# Design review: a two-helix minibinder against Methyloligella pyrrolidone-carboxylate peptidase

The target is pyrrolidone-carboxylate peptidase from Methyloligella; the chain shown may be one domain of it.

Target sequence: MVQNPEQRSVLLTGFGPFPGVPKNPSMALVEDLADAFRDTLGITLHKRILSTEWNTVRYEAPALLDAIRPDIVIHFGLCRGANAIRIERSAYNQASRLEDAANILPPSPAILPGGTPRLDTPLSTAHLARGLRLAGIPALPSLSAGRYLCNYLYYLSLDWAAKQSPVRSHPPLVLFVHIPPARGDGGYLEPAEIARGAAAILSDILQAPRLAAHHAVPASHAA

Starting binder: MSKREKKKSKLLEEIDKELTEAEKEIFKARDEAEKKGKEKKFKKKFRDFLEFAEELAEIAEEL

The two are predicted to dock like this:
Amino acid sequence: MVQNPEQRSVLLTGFGPFPGVPKNPSMALVEDLADAFRDTLGITLHKRILSTEWNTVRYEAPALLDAIRPDIVIHFGLCRGANAIRIERSAYNQASRLEDAANILPPSPAILPGGTPRLDTPLSTAHLARGLRLAGIPALPSLSAGRYLCNYLYYLSLDWAAKQSPVRSHPPLVLFVHIPPARGDGGYLEPAEIARGAAAILSDILQAPRLAAHHAVPASHAA
Amino acid sequence: MSKREKKKSKLLEEIDKELTEAEKEIFKARDEAEKKGKEKKFKKKFRDFLEFAEELAEIAEEL
């Protein structure tokens, strides 16, 4: 069935290599998702791989968002400590004093000095996690994306979306999904399970009614 | 970040750390149960944990 006549722009991002992770699985995942949704009517799909560098993310993420002006943004990153797919609710205005892939420290402990301390996705992470669980794919809503480049990107993207919401009829939807290491790389999920989970998340978002930026449905209400 | 907001941030991080540790242990336990042919009983417990984490995350957002 043809979707709403409005064309929706989807931006999928992954990260490149960083110390200890010469092959970042989020790169392959973004390629797989782009392929899976290539022929989906009513969407225009963009994919980008971001280097794991403070200054690249700081300047390129806002520029990318301004150039594409996506309706939906899903960022993917590896969380080596995770065992389930983690659906991130929040980004914090903090950058840990850690070197990036270019051996550079973040320019300040705040991502945006004076900015909002915590930004949340308007999406229900419990609802998304529930959808994966019902499909047999372990997922958890996560309350902390850490304070490294994943959180940095997420905060910048949520901040961008918040600034778009007053001037757009439908607020941009931004989500960060942390993927665990696959089985064979120290994890418990098969690569195919992770890929199906990512695809199910995007499908769920595409099928949901479009909501106002400040409008949310509590997951406990839905239980 | 204000003092109140720093306290909330720390509490949310601690909750997330506890969930992450529980996640690690329940995945290990699931793997062991499968090896012993006890996966049916454990499957329900695993599902219950995931459901609990969903509910806890929503409650934690109100802090």

The structures and the outcomes below are all computed predictions, and no experiment has confirmed any of them.

## Trial 1: L12V + F46K + E61F

L12, on the binder's first helix, grazed the target's Y92, R118 and L143. On the second helix, F46 packed against the target's P138, and E61 paired its negative charge with R89 while sitting close to the like-charged D120.

If L12V + F46K + E61F is made, binding to the target is likely to be far poorer. The model found no dependable placement for the variant, so its contacts cannot be read. F46K put a charge where an aromatic ring had met a proline, and E61F removed the partner of R89; either may have contributed, but the trial cannot separate them. The starting design was kept.

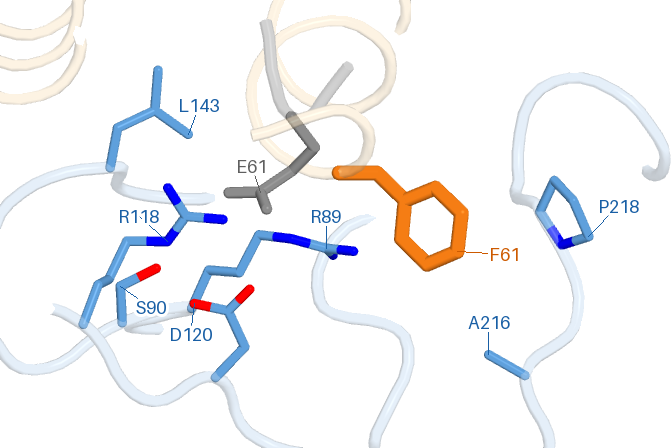
E61F, with the old side chain in gray, the new one in orange and the target's R89, S90, R118, D120 and L143 among the residues in blue, the variant laid onto the earlier design's pose. Only one of the repeated predictions is pictured each time, with dashes for its possible hydrogen bonds; the description keeps to bonds found in a majority of the models.

## Trial 2: E51S

E51, on the second helix, packed against the target's R133 and formed a salt bridge with it.

E51S is expected to weaken binding severely. No reliable pose emerged. Serine is short and uncharged, so the likely cost was the ionic pairing with R133. The starting design remained the best design so far.

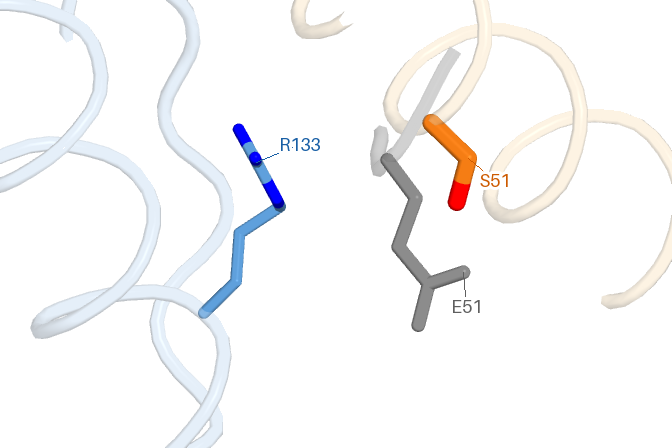
E51S beside the target's R133.

## Trial 3: E61G

This mutation returned to E61, near the end of the second helix, with its salt bridge to the target's R89 and its proximity to D120.

In the E61G variant, recognition of the target was predicted to be far poorer. The complex could not be placed with confidence. Glycine has no side chain to offer R89, and it also tends to loosen helices, so the loss probably reflects one or both. The mutation was not carried forward.

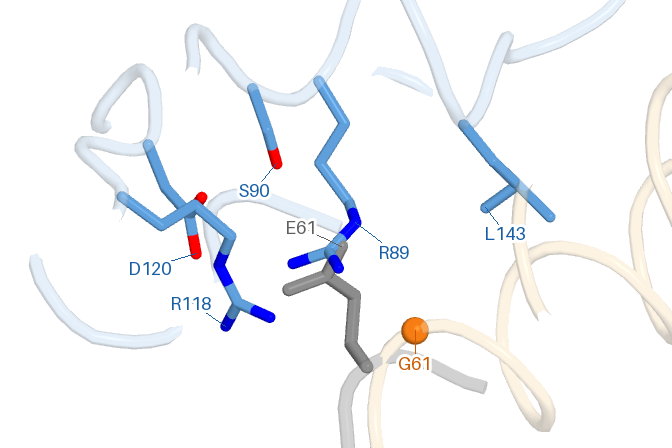
E61G, with the target's R89, S90, R118, D120 and L143.

## Trial 4: A53G

A53 sits on the second helix, where its small methyl group only brushed the target's L140 and P141.

If A53G is made, binding to the target is likely to be far poorer. Again the prediction gave no trustworthy pose. So light a contact hardly accounts for so large a drop; glycine's weaker helix propensity is a plausible cause. The starting design stayed in place.

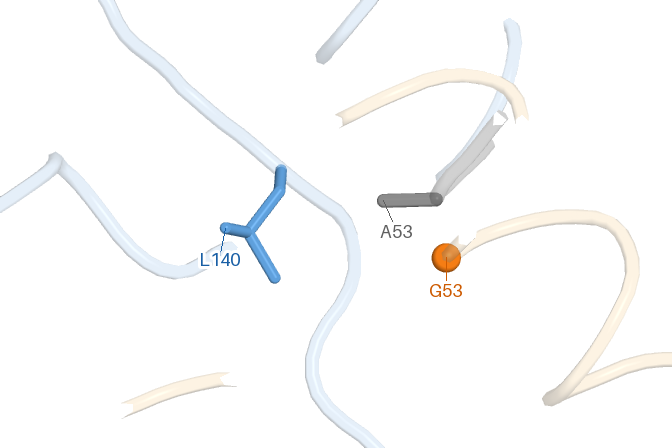
A53G near the target's L140.

## Trial 5: F27I

F27, on the first helix, packed against the target's N83, A84, P138 and Y188.

F27I is expected to leave binding about as it is. I27 still packed against N83 and Y188 but gave up A84 and P138. Elsewhere, E23 lost its packing on L140 and L50 lost its packing on R133. Isoleucine is still greasy, which may be why the smaller contact was tolerated. With no gain, the starting design was kept.

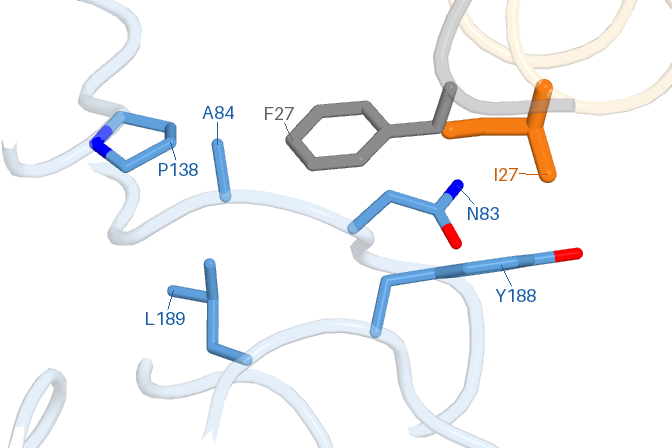
F27I, with the target's N83, A84, P138, Y188 and L189.

## Trial 6: A53P + A57I + E61F

All three positions lie on the second helix. A53 skimmed the target's L140 and P141, A57 packed against P141, and E61 held its salt bridge with R89.

In the A53P + A57I + E61F variant, recognition of the target was predicted to be far poorer. No credible pose was available to show new contacts. Proline commonly disrupts a helix, which makes A53P a likely contributor, though the trial cannot assign the blame. None of the three was kept.

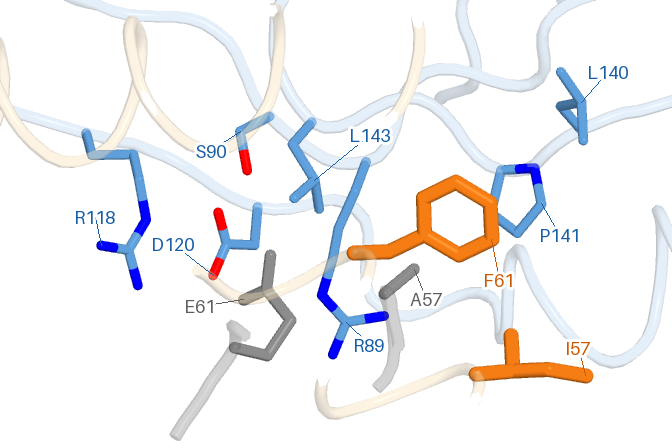
E61F and A57I, with the target's R89, D120, L140, P141 and L143 among those drawn, the variant laid onto the earlier design's pose.

## Trial 7: E5I

E5, near the start of the first helix, had no steady contact with the target.

If E5I is made, binding to the target is likely to be far poorer. The modelled complex was too uncertain to interpret. Since E5 touched nothing consistently, the contacts do not explain the result. The starting design carried on.

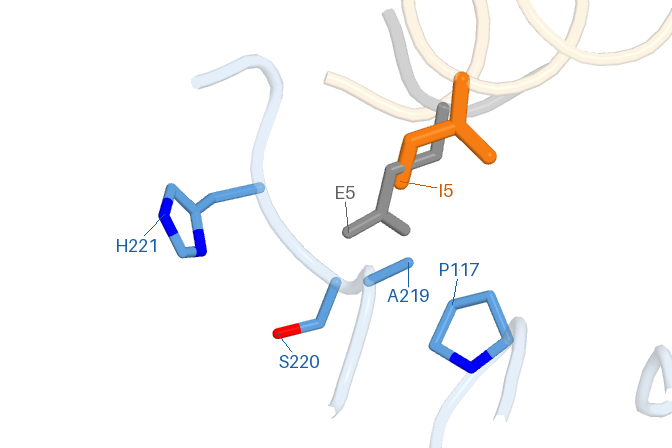
E5I, with the target's P117, A219, S220 and H221.

## Trial 8: D16E

D16, on the first helix, hydrogen-bonded to the target's S142 and to the backbone of L143, and packed against L143 and S144.

D16E is expected to improve binding greatly. The binder shifted on the target. E16 kept its hydrogen bond to the L143 backbone and its packing on L143 and S144, exchanged S142 for a salt bridge with R86, and was joined by a new salt bridge from E5 to R118. Some packing was lost at E23, F27 and L50. Glutamate carries the same charge on a longer side chain, which probably helped it reach R86. D16E was carried forward as the new best design so far.

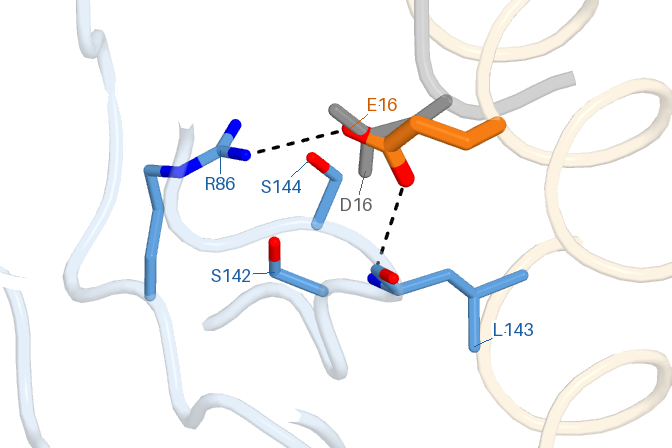
D16E, with the target's R86, S142, L143 and S144.

## Trial 9: K45L

K45, on the second helix, made no steady contact with the target.

In the K45L variant, recognition of the target was predicted to be poorer. L45 made no steady contact either. Around it, F46 lost its packing on P138 and F49 its packing on L140, while A53 moved from P141 to L140. These losses fit the outcome, but why a residue away from the target should cause them is unclear. The D16E design was kept.

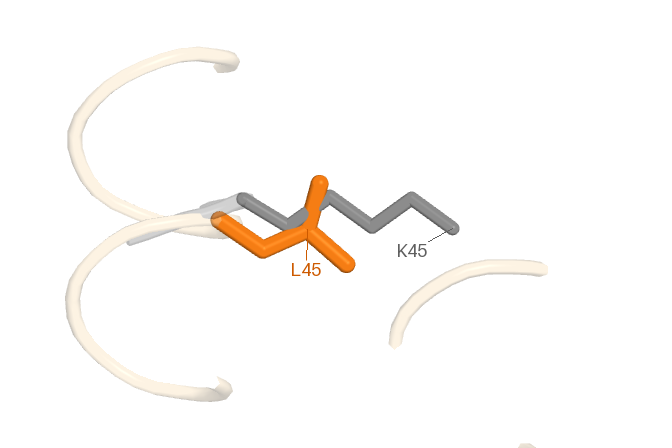
K45L, where no target residue is close enough to be drawn.

## Trial 10: S9L + E23A + E61L

On the first helix, S9 hydrogen-bonded to the target's R118 and E23 to N83. On the second, E61 now hydrogen-bonded to S124 and to the backbone of T125 and A126, and packed against S124, A212 and H214.

S9L + E23A + E61L is expected to weaken binding severely. The binder took up a different pose, and none of the three new residues held a steady contact. All three replacements removed polar side chains from polar surroundings, a likely cause taken together. The D16E design stayed the best so far.

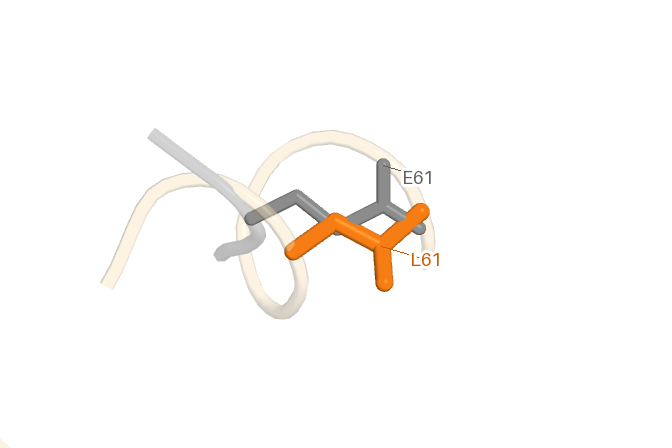
E61L, with the old binder laid onto the new pose and no target residue close enough to be drawn.

## Trial 11: E51D

In the best design so far, E51 still packed against the target's R133 and formed a salt bridge with it.

If E51D is made, binding to the target is likely to be poorer. D51 kept the salt bridge but lost the packing. On the first helix, E5 and S9 let go of R118, and R86 changed partner from E16 to E23. Aspartate has the same charge but a shorter reach, which may explain the weaker fit against R133. The mutation was dropped.

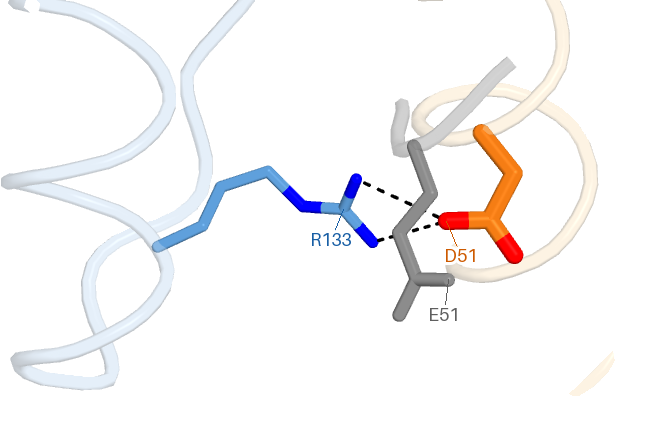
E51D beside the target's R133.

## Trial 12: E5T

Since D16E, E5 had formed a salt bridge with the target's R118.

E5T is expected to weaken binding. T5 merely skirted R118. Threonine is uncharged, so losing the ionic pairing is the likely reason. The D16E design was kept.

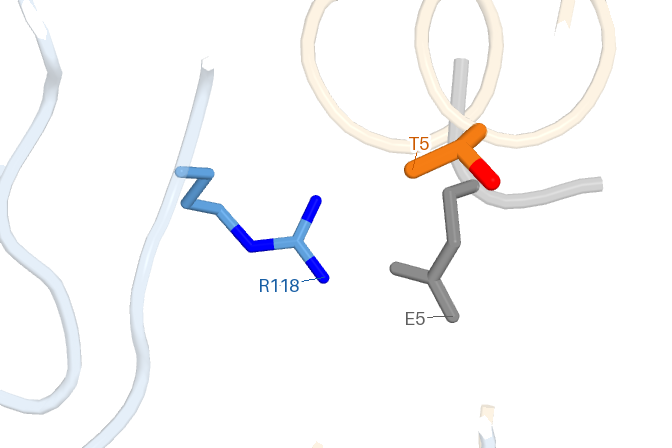
E5T beside the target's R118.

## Trial 13: L12F + T20R + E62N

L12 now packed against the target's R89, R118 and L143. T20, also on the first helix, and E62, near the end of the second, had no steady contact.

In the L12F + T20R + E62N variant, recognition of the target was predicted to be better. F12 packed against the same three residues, R20 touched nothing steadily, and N62 just reached A213. Elsewhere, L19 packed on L143, E23 formed a salt bridge with R86 and R30 hydrogen-bonded to N83, while M1 lost P117 and E5 lost R118. The larger aromatic ring at position 12 may have helped, but the gain belongs to the set. All three mutations joined D16E in the new best design so far.

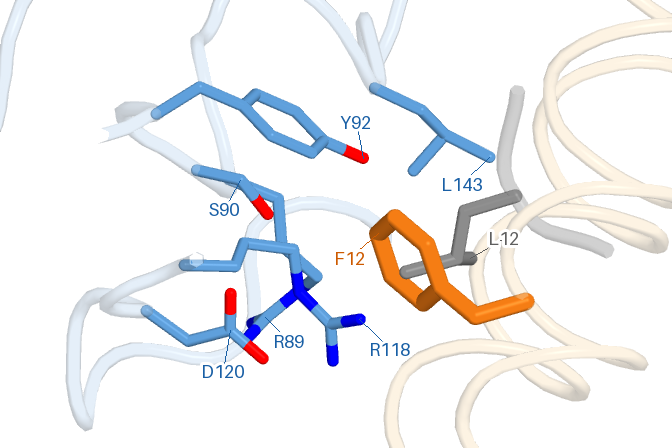
L12F, with the target's R89, S90, Y92, R118, D120 and L143.

## Trial 14: F27W + F42I + F46Y

F27, on the first helix, now only grazed the target's G81 and N83. On the second helix, F42 packed against Y188, and F46 packed against N83, A84, P138 and Y188.

If F27W + F42I + F46Y is made, binding to the target is likely to be far poorer. W27 gained packing on N83 and Y188, but I42 lost its contact and Y46 was left with a light touch on N83, A84 and P138. The pose shifted, and R30 lost its hydrogen bonds to N83 and the G186 backbone. The weakened packing at positions 42 and 46 probably outweighed the gain at 27. None was kept.

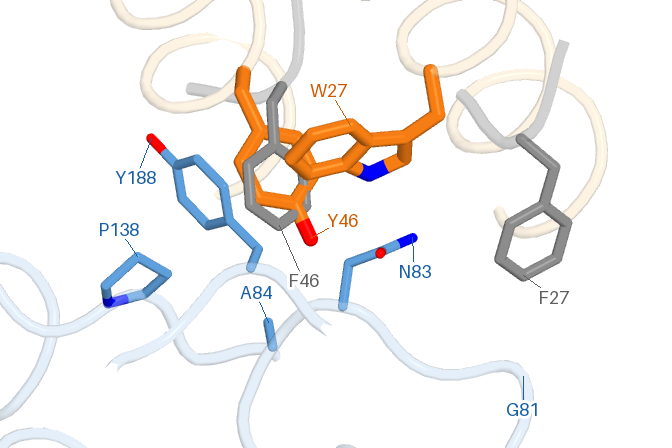
F46Y and F27W, with the target's G81, N83, A84, P138 and Y188.

## Trial 15: E16R + F42I + A53L

E16 packed against the target's L143 and S144, F42 against Y188 and A53 against P141.

E16R + F42I + A53L is expected to weaken binding severely. No pose could be trusted. E16R reversed a charge close to the target's arginines, so repulsion is one possible cause among the three mutations. The best design so far did not change.

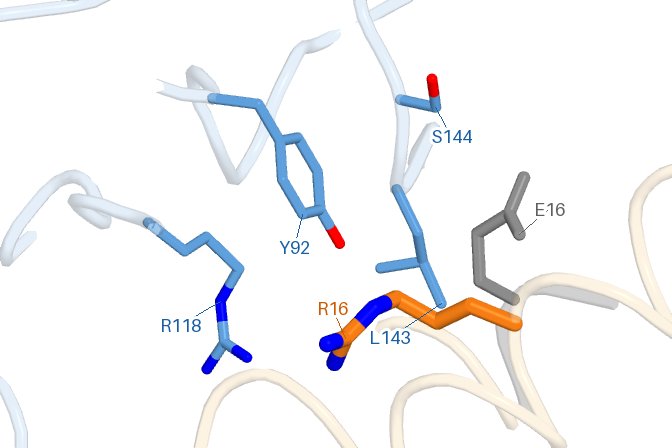
E16R, with the target's Y92, R118, L143 and S144, the variant laid onto the earlier design's pose.

## Trial 16: F12L + E16K + E61Q

F12 packed against the target's R89, R118 and L143, and E16 against L143 and S144. E61 formed a salt bridge with R89, hydrogen-bonded to S124 and the A126 backbone, and packed against R89, S124 and A212.

In the F12L + E16K + E61Q variant, recognition of the target was predicted to be far poorer. The new contacts could not be resolved. Two negative charges were lost near target arginines, a likely factor, though the separate effects remain unknown. The mutations were discarded.

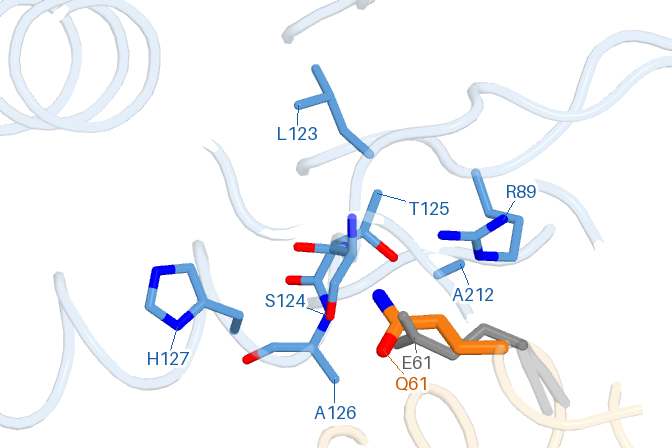
E61Q, with the target's R89, S124, A126 and A212 among those drawn, the variant laid onto the earlier design's pose.

## Trial 17: I15Q

I15, on the first helix, packed against the target's L143.

If I15Q is made, binding to the target is likely to be far poorer. Q15 barely met L143, and F12 and A60 lost their packing on it too. A polar side chain suits a leucine contact poorly, which probably loosened this greasy patch. The mutation was not kept.

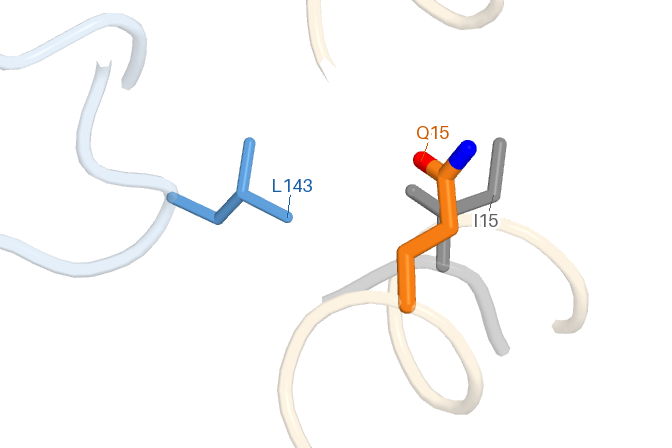
I15Q beside the target's L143.

## The final design

The overall best was the design from trial 13, carrying L12F, D16E, T20R and E62N. It is predicted to bind far better than the starting design.

Final binder: MSKREKKKSKLFEEIEKELREAEKEIFKARDEAEKKGKEKKFKKKFRDFLEFAEELAEIAENL

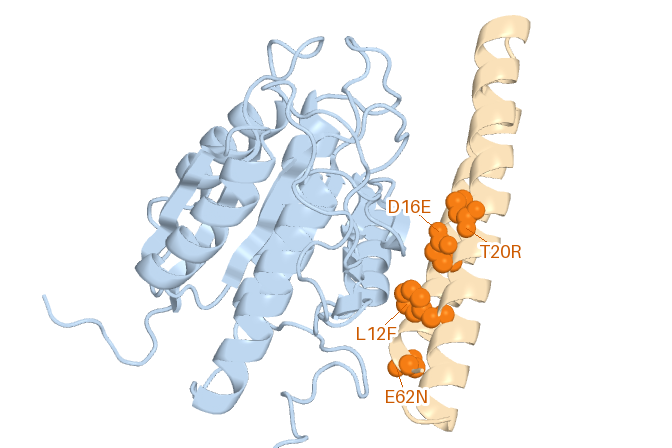
The whole final complex, with the target in pale blue, the binder in pale orange and the side chains that differ from the start as orange spheres.

## What this target wants from a binder

The predictions favor two helices that place greasy side chains on the target's hydrophobic spots and acids opposite its arginines.

On the first helix, they favor a hydrophobic residue at 15 against L143; glutamine there was costly by itself. Phenylalanine at 12 belongs to the best set, but its own share is unproven. Glutamate at 16 has the clearest support: it far outdid aspartate, while arginine and lysine appeared only in failed combinations. Position 27 tolerated isoleucine in the starting design.

On the second helix, the predictions favor keeping phenylalanine at 42 and 46, facing Y188 and the N83, A84 and P138 surface, although their replacements were never tested alone. Glutamate at 51 suits R133: aspartate was poorer and serine far poorer. Glutamate at 61 suits R89 and S124; glycine failed alone, and phenylalanine, leucine and glutamine failed in company. Alanine at 53 is best left alone, since glycine was harmful by itself and proline and leucine fared badly in combinations.

Changes to avoid are lost or reversed charge near the arginines, polar groups against L143, and glycine or proline within the second helix. Residues away from the interface also deserve caution: K45L and E5I were both predicted to hurt without a contact to explain it. E5's later salt bridge with R118 seems helpful but not essential, because the best design lacks it.